Sequence changes in a minibinder against a bacterial phosphohydrolase

The target was a bacterial phosphohydrolase, with the sequence: MDRQKIIDKTKEYVKSKQQGDATGHDWWHTYRVWQLAVKIGQIEQADLFIIELAALLHDLEDWKITENQDKDQTKKLLVELGVEANIIEDIVQIIKDLSFKGAGVATPMKSIEGKIVQDADRLDAIGAIGIARAFAYGGYKSREIYNPEIKPILHDSFEQYKNAVSTTINHFYEKLFLLKDLMNTETAKAMAEQRHEYMEKFVQEFFKEWDNK

The starting minibinder was: QSLVEQMEKLIKKLEKAKKDGDSEKSEQILSQLRVAKEMFKKFGNPHEQDAFEAMAEYLYKKYPEAREVFQ

The predicted pose of the binder on its target:
């Protein structure tokens, strides 16, 4: 099967699995990450086949609505599509290494393709769309928008980060404001600066309104 | 643990990362210190203001690249 057909079938599969999600981890998040990763990958002259597949598949196993507990769903799909075993291993490793695990936990990415997908995923978490996504997800998880009795914490471990009781405003300080400095590529660093500045202005206005000013 | 205590811990980690020549770790810690500064400005205990300023001066003097973090 030629590479473009593999990409097209992967896209159709992922879209069918992610339709109707209101949490901000929907097909359109995957679409934005895929498009952005391709743009960065072209500039960085990286392997676009690996980038497209990793970006399209990066959130597939996070969809908790399905009763499918098969953690090999990504690998099974790629085998069915005839992707070479070494490429499958690269993609699975990129996806495994992608997640933010707390402010004090390193998230190294070994390949340039993985670095690019990680950058694209992190870019979609910030800026105007990132703000909307943060509150959509927070509402889904029954997080308060803001609670002055709960202070933000820079987490030292994944267990602390995973188990923290927090608010969506605190999430800006605990994760989103760190992301611009975690970009791997110069292209992503430049884009992240503008999105970060927008988020700073948003939080500034939020507290002005909170304080009735 | 107060924000000043968290920042003190981060400064010790930065010194170790610099001694070890781990530039990626150093940049991550500087990023955490930048955000901790913003957290202190918004949520910090006013009684700790002098301690915060002393840490900032120490960092800036010892690691000039931290100037952007604390200015």
């Amino acid at each position: 099967m030629d590479r473009q057909k593999i990409i097209d079938k992967t896209k159709e599969y992922v879209k069918s699995k992610q339709q109707g999600d209101a949490t901000g981890h929907d097909w359109w998040h995957t679409y934005r990450v895929w498009q952005l990763a391709v743009k960065i990958g072209q500039i960085e002259q990286a392997d676009l086949f690996i980038i497209e597949l990793a970006a399209l598949l990066h959130d597939l196993e996070d969809w908790k609505i399905t009763e499918n507990q098969d953690k090999d769903q990504t690998k099974k799909l790629l085998v069915e599509l005839g992707v070479e075993a070494n490429i499958i291993e690269d993609i699975v490793q990129i996806i495994k290494d992608l997640s933010f695990k707390g402010a004090g936990v390193a998230t190294p990415m070994k390949s340039i393709e993985g670095k690019i997908v990680q950058d694209a995923d992190r870019l979609d978490a910030i800026g105007a769309i990132g703000i909307a996504r943060a509150f959509a997800y927070g509402g889904y998880k029954s997080r308060e928008i803001y609670n002055p009795e709960i202070k933000p914490i820079l987490h030292d471990s994944f267990e602390q980060y995973k188990n923290a009781v927090s608010t969506t405003i605190n999430h800006f300080y605990e994760k989103l404001f760190l992301l611009k400095d975690l970009m791997n590529t110069e292209t992503a660093k430049a884009m992240a600066e503008q999105r970060h500045e927008y988020m700073e202005k948003f939080v500034q206005e939020f507290f002005k309104e909170w304080d009735n000013k | 643990q107060s924000l000043v205590e968290q920042m003190e811990k981060l400064i010790k980690k930065l010194e170790k990362a610099k001694k070890d020549g781990d530039s990626e770790k150093s940049e991550q810690i500087l990023s955490q210190l930048r955000v901790a500064k913003e957290m202190f400005k918004k949520f910090g205990n006013p009684h700790e203001q002098d301690a915060f300023e002393a840490m900032a001066e120490y960092l800036y003097k010892k690691y000039p690249e931290a100037r952007e973090v604390f200015q």

All structures and binding outcomes here are computed predictions, and none was measured experimentally.

Relative to the starting design, V35E+K42Y made the predicted interaction much weaker, leaving no reliable pose. On the binder's second helix, Val35 had packed against target Tyr173, Phe177 and Leu178, and Lys42 against Phe207. Burying a carboxylate among hydrophobic residues would be costly, though the tyrosine may have contributed too.

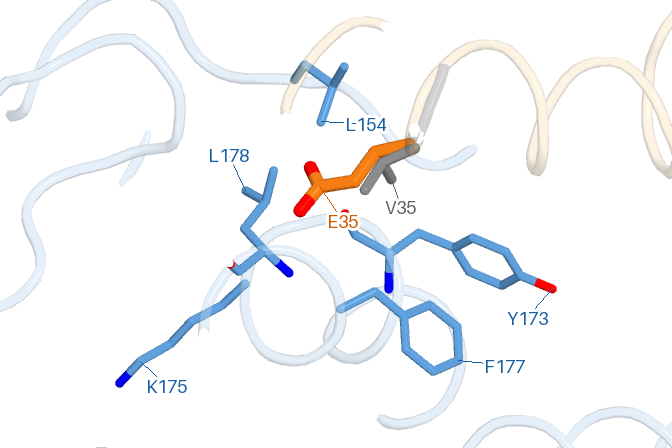
V35E overlaid on the earlier pose near target Tyr173, Phe177 and Leu178, with the old side chain gray, the new one orange and target residues blue. Throughout, dashed lines are the polar contacts of just the one model drawn; the text goes by what most predictions agree on, which may be fewer bonds.

With Q28L+Q32I, also on the second helix, predicted binding went down. Position 28 merely traded a glancing contact with target Ala106 for one with Leu182, while position 32 shifted from Ala103 to Leu154. Binder Ser31 and Arg34 lost their hydrogen bonds to target Asp181 and the Phe177 backbone, respectively, suggesting that the helix sat less well.

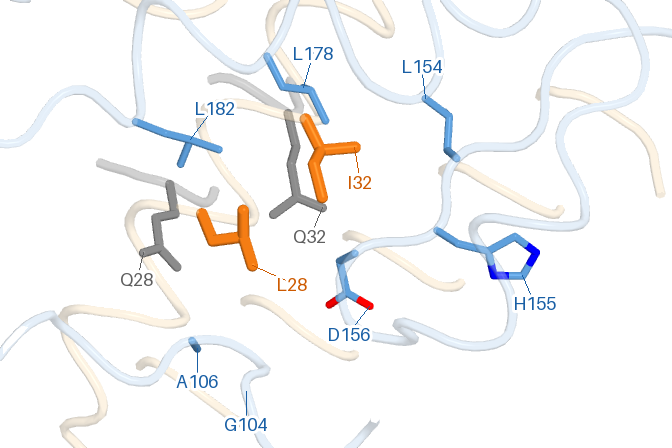
Q28L and Q32I with target Ala106, Leu154 and Leu182.

R34F seemed to diminish the modelled affinity. Despite lying near the like charge of target Lys180, the arginine had formed a salt bridge with Asp181 and a hydrogen bond to the Phe177 backbone. Phenylalanine could make neither and found no stable contact, a loss that new packing between binder Gln28 and target Leu182 apparently could not offset.

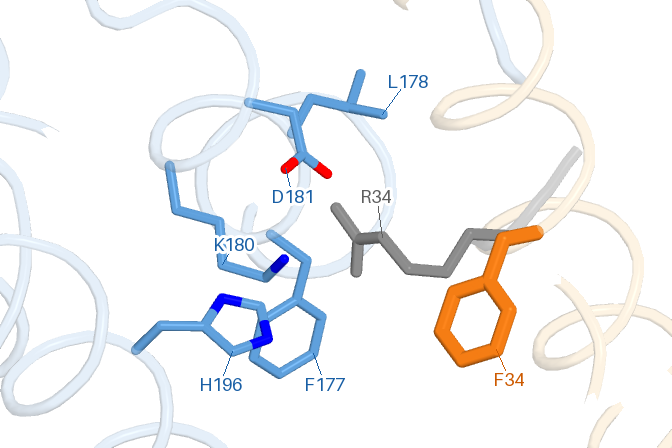
R34F beside target Phe177, Lys180 and Asp181.

The F43I variant was predicted to bind far less tightly than the starting design and could not be placed with confidence. Phe43, on the second helix, had packed against target Tyr146, Pro152, Tyr173 and Phe207. A shorter, branched side chain probably could not span this largely aromatic pocket.

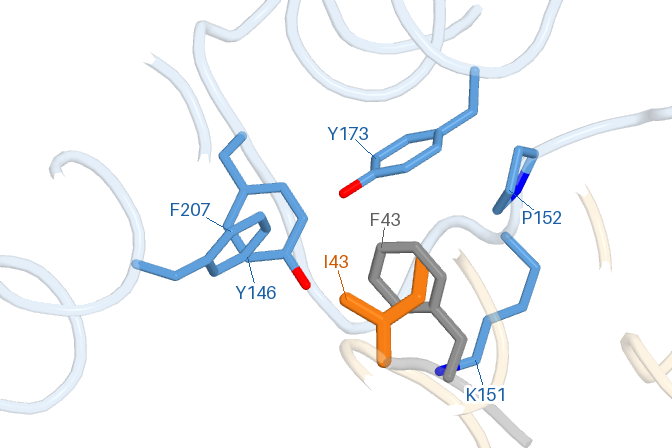
F43I among target Tyr146, Pro152, Tyr173 and Phe207.

For Q6V+S31N, the computed change was a large decrease in binding, again without a dependable pose. Gln6, on the binder's first helix, had only brushed target Ile153 and Leu154, whereas Ser31 had packed against and hydrogen-bonded to Asp181. Asparagine may have crowded that spot, but the replacements could not be separated.

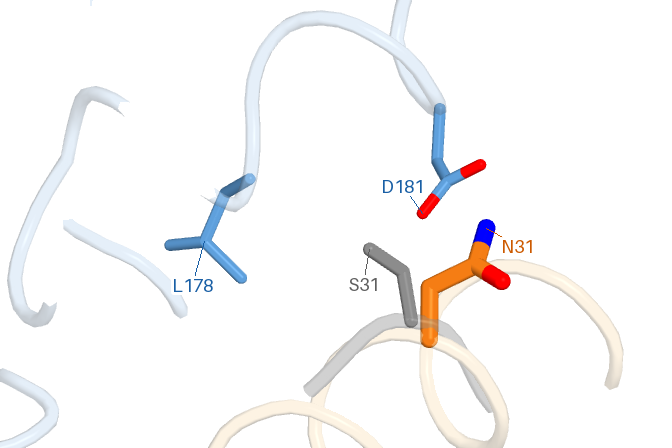
S31N near target Leu178 and Asp181.

The binder with K13R+K42Q was predicted to outbind the starting design and became the current lead. On the first helix, Arg13 kept the salt bridge to target Asp156 and added packing against it, as suits a broad guanidinium group. Gln42 packed on target Phe207 as lysine had, and the contact with target Ile153 passed from binder Met39 to Gln6. Either replacement could have supplied the gain.

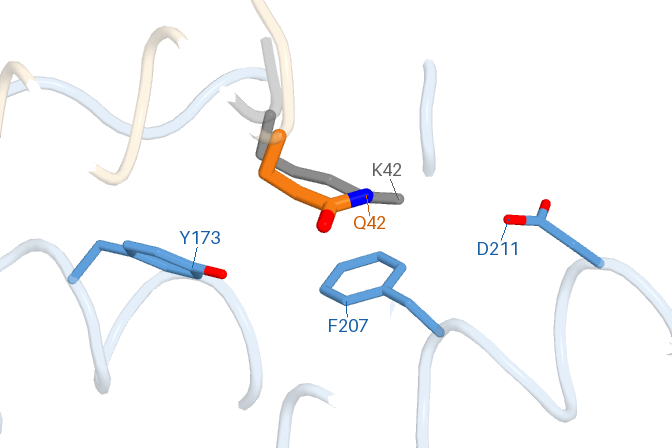
K42Q with target Tyr173, Phe207 and Asp211.

Relative to the current lead, V35T made the predicted interaction much weaker. Threonine still touched target Tyr173 and Leu178 but lost Phe177, and binder Arg34 lost its hydrogen bond to that residue's backbone. Since threonine is nearly valine's shape, the likely problem was polarity in a hydrophobic site, consistent with the earlier glutamate.

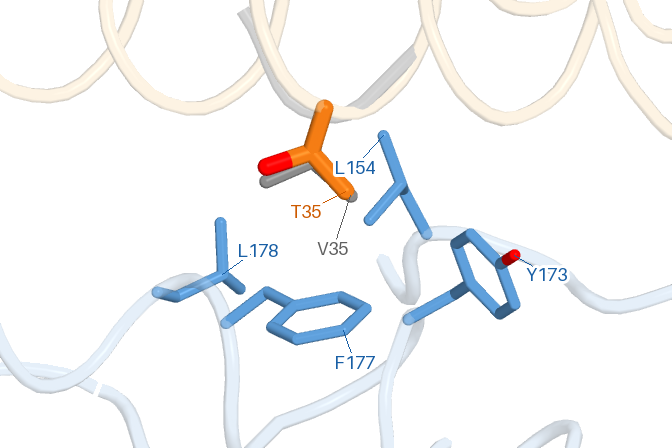
V35T against target Tyr173, Phe177 and Leu178.

When E38N+Q42M was introduced on the second helix, computed binding fell. Position 38 still only grazed target Tyr173, methionine packed on Phe207 as glutamine had, and binder Gln32 picked up target Ala103. These contacts did not explain the decline, though asparagine's poor helix propensity may have mattered.

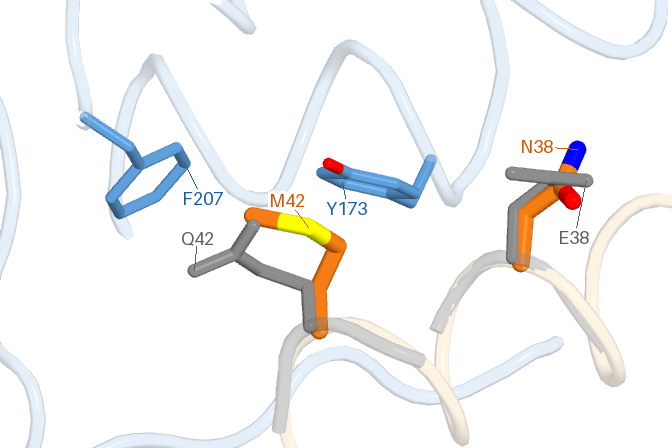
E38N and Q42M near target Tyr173 and Phe207.

Q6M+M39Y appeared to reduce the modelled affinity sharply. Gln6 had packed on target Ile153 and hydrogen-bonded to the Leu154 backbone; methionine only packed on Leu154. On the second helix, Tyr39 kept Met39's contacts with target Pro152 and Tyr173 but lost Leu154. Binder Lys9 and Leu10 gained target His155 while Phe43 lost Pro152, so the rigid ring, the missing hydrogen bond or both may have shifted the fit.

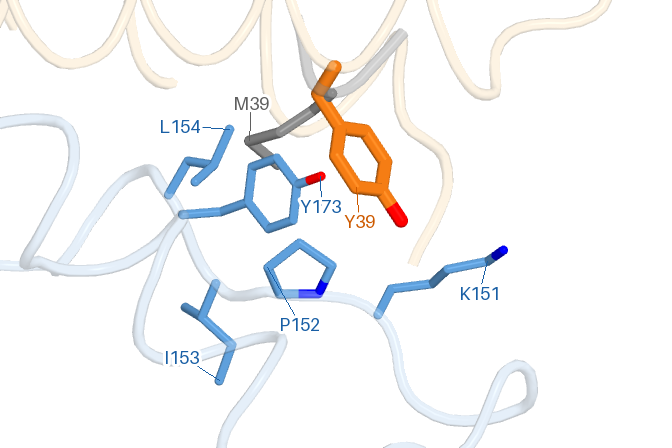
M39Y beside target Pro152, Leu154 and Tyr173.

The F43Y variant was predicted to bind less tightly than the current lead. Tyrosine retained target Pro152 and Tyr173 and reached Lys151, but gave up Tyr146 and Phe207. The hydroxyl presumably displaced the ring, which, taken with the isoleucine result, suggested a pocket closely matched to phenylalanine.

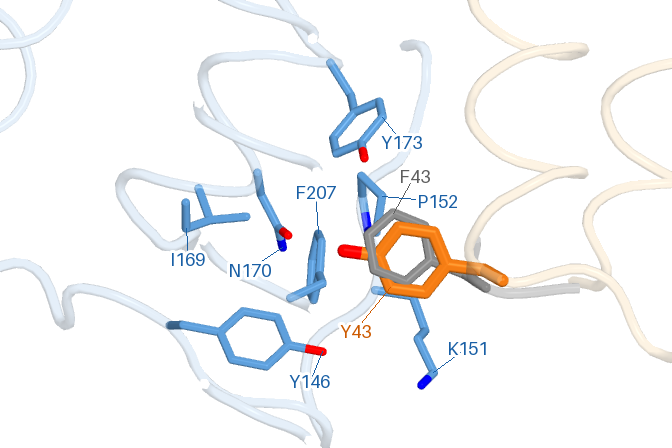
F43Y with target Tyr146, Lys151, Pro152, Tyr173 and Phe207.

For Q28L alone, the computed change was an increase in binding, and the replacement was carried forward. Glutamine had held no lasting contact in the current lead, whereas leucine found a hydrophobic partner in target Leu182. Binder Glu24 also gained packing on target Pro108, Gln32 packed on Leu154, and Ser31 gained a hydrogen bond to the Leu178 backbone. This pointed to Q32I as the liability in the earlier pair, although the background had since changed.

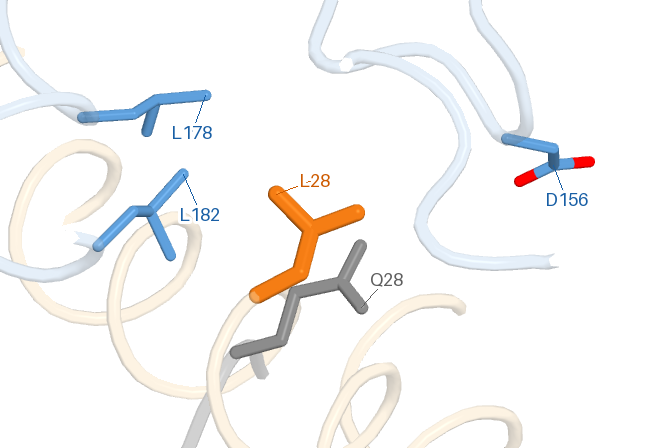
Q28L near target Leu178 and Leu182.

The binder with A36L+F52M roughly matched the current lead in predicted binding and was not kept. On the second helix, Leu36 turned alanine's slight touch on target Leu154 into real packing, to no evident benefit. Position 52, on the third helix, made no persistent target contact as either residue.

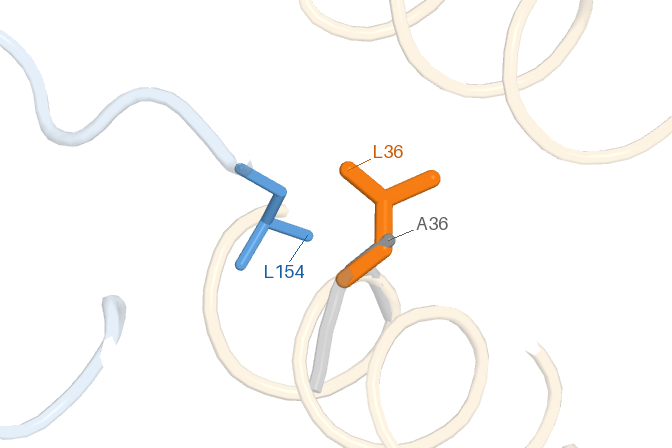
A36L beside target Leu154.

Relative to the current lead, Q32M made the predicted interaction weaker. Glutamine had packed on target Leu154 and Leu178 and hydrogen-bonded to the His155 backbone. Methionine kept Leu154 and reached Ala103 and Gly104, but lost Leu178 and the hydrogen bond. Although binder Leu28 gained target Gly104, the Arg13 and Glu24 packing and the Ser31 backbone hydrogen bond disappeared. Glutamine's amide probably helped position the helix, something isoleucine also lacked.

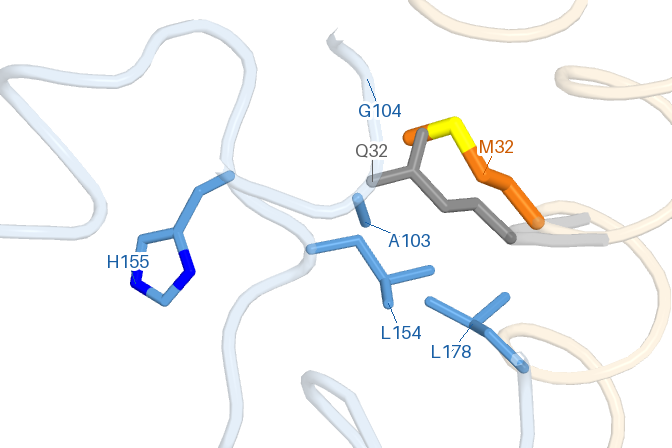
Q32M among target Ala103, Gly104, Leu154, His155 and Leu178.

With K9R+E27K, predicted binding went up, and this variant became the current lead. On the first helix, Lys9 had by then barely reached target Asp156; arginine packed against it, formed a salt bridge and hydrogen-bonded to the Leu154 backbone. On the second helix, Lys27 packed on target Leu182, which glutamate had only skimmed, and Leu28 gained Gly104. Extra positive charge plausibly suited a surface carrying Asp156 and Asp181, but neither replacement was tested alone.

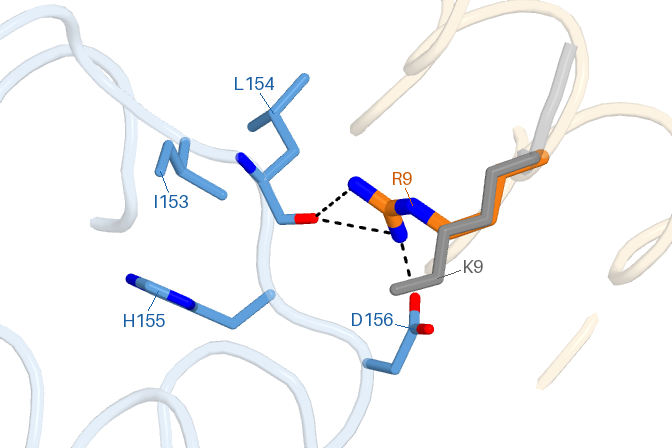
K9R with target Leu154 and Asp156.

Q42R seemed to leave the modelled affinity about the same and was not adopted. Arginine kept the packing on target Phe207 and added a salt bridge to Asp211, but binder Phe43 lost Phe207 and Gln6 lost a hydrogen bond to the target Pro152 backbone. Gain and losses may have cancelled.

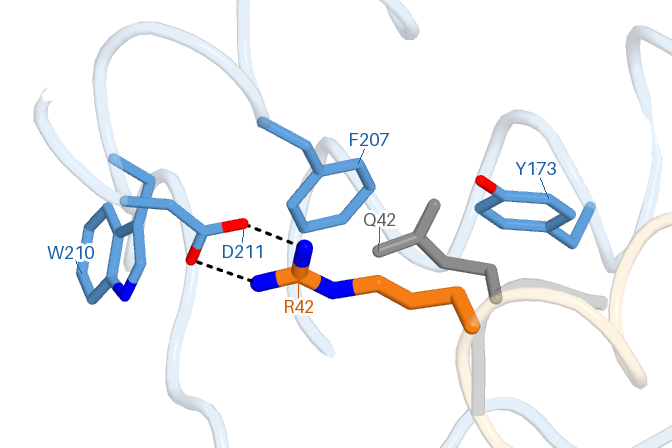
Q42R near target Phe207 and Asp211.

The S31A variant was predicted to bind about as tightly as the current lead, so serine stayed. Alanine preserved the packing on target Leu178 and Asp181 while giving up the hydrogen bonds to both. Small size therefore seemed to matter more than the hydroxyl, which would also fit the poor result for the pair containing asparagine.

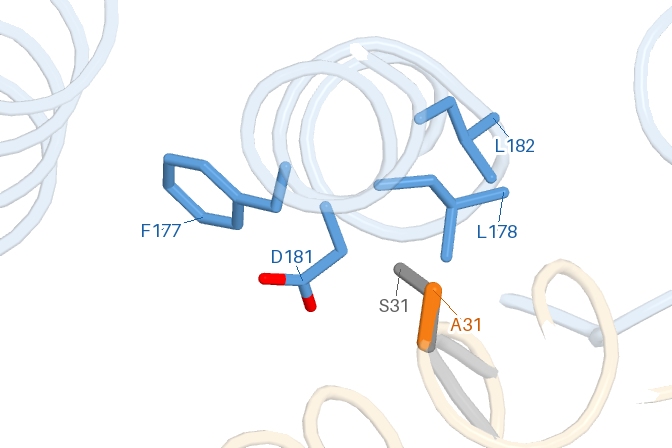
S31A against target Leu178 and Asp181.

The best design overall carried K9R+K13R+E27K+Q28L+K42Q. It was predicted to bind far better than the starting design, with a confidently modelled interface, and its sequence was: QSLVEQMERLIKRLEKAKKDGDSEKSKLILSQLRVAKEMFKQFGNPHEQDAFEAMAEYLYKKYPEAREVFQ

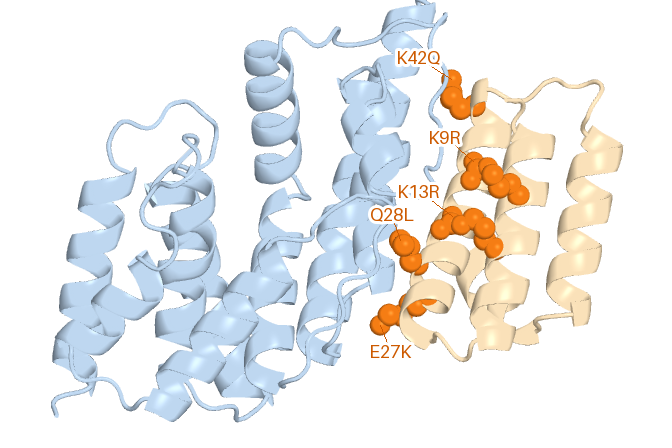
The final complex, with the target pale blue, the binder pale orange and side chains that differ from the start as orange spheres.

Taken together, the predictions favored a hydrophobic core on the binder's second helix: valine at 35 against target Tyr173, Phe177 and Leu178, and phenylalanine at 43 among Tyr146, Pro152, Tyr173 and Phe207. Methionine at 39 lay between them, though it was only ever replaced as part of a pair. Leucine at 28 extended the packing to target Leu182, which binder Lys27 also touched.

Around that core, the models favored polar side chains able to reach target aspartates and backbone: arginine at 34 for Asp181 and Phe177, and glutamine at 32 for His155. Arginines at 9 and 13 engaged target Asp156, though each arrived with another replacement, and glutamine at 6 hydrogen-bonded to the backbone of the same loop. Position 31 accepted serine or alanine, and 42 glutamine or arginine. The predictions argued against polarity at 35, branching or a hydroxyl at 43, and trading the hydrogen bonds at 32 and 34 for hydrophobic bulk.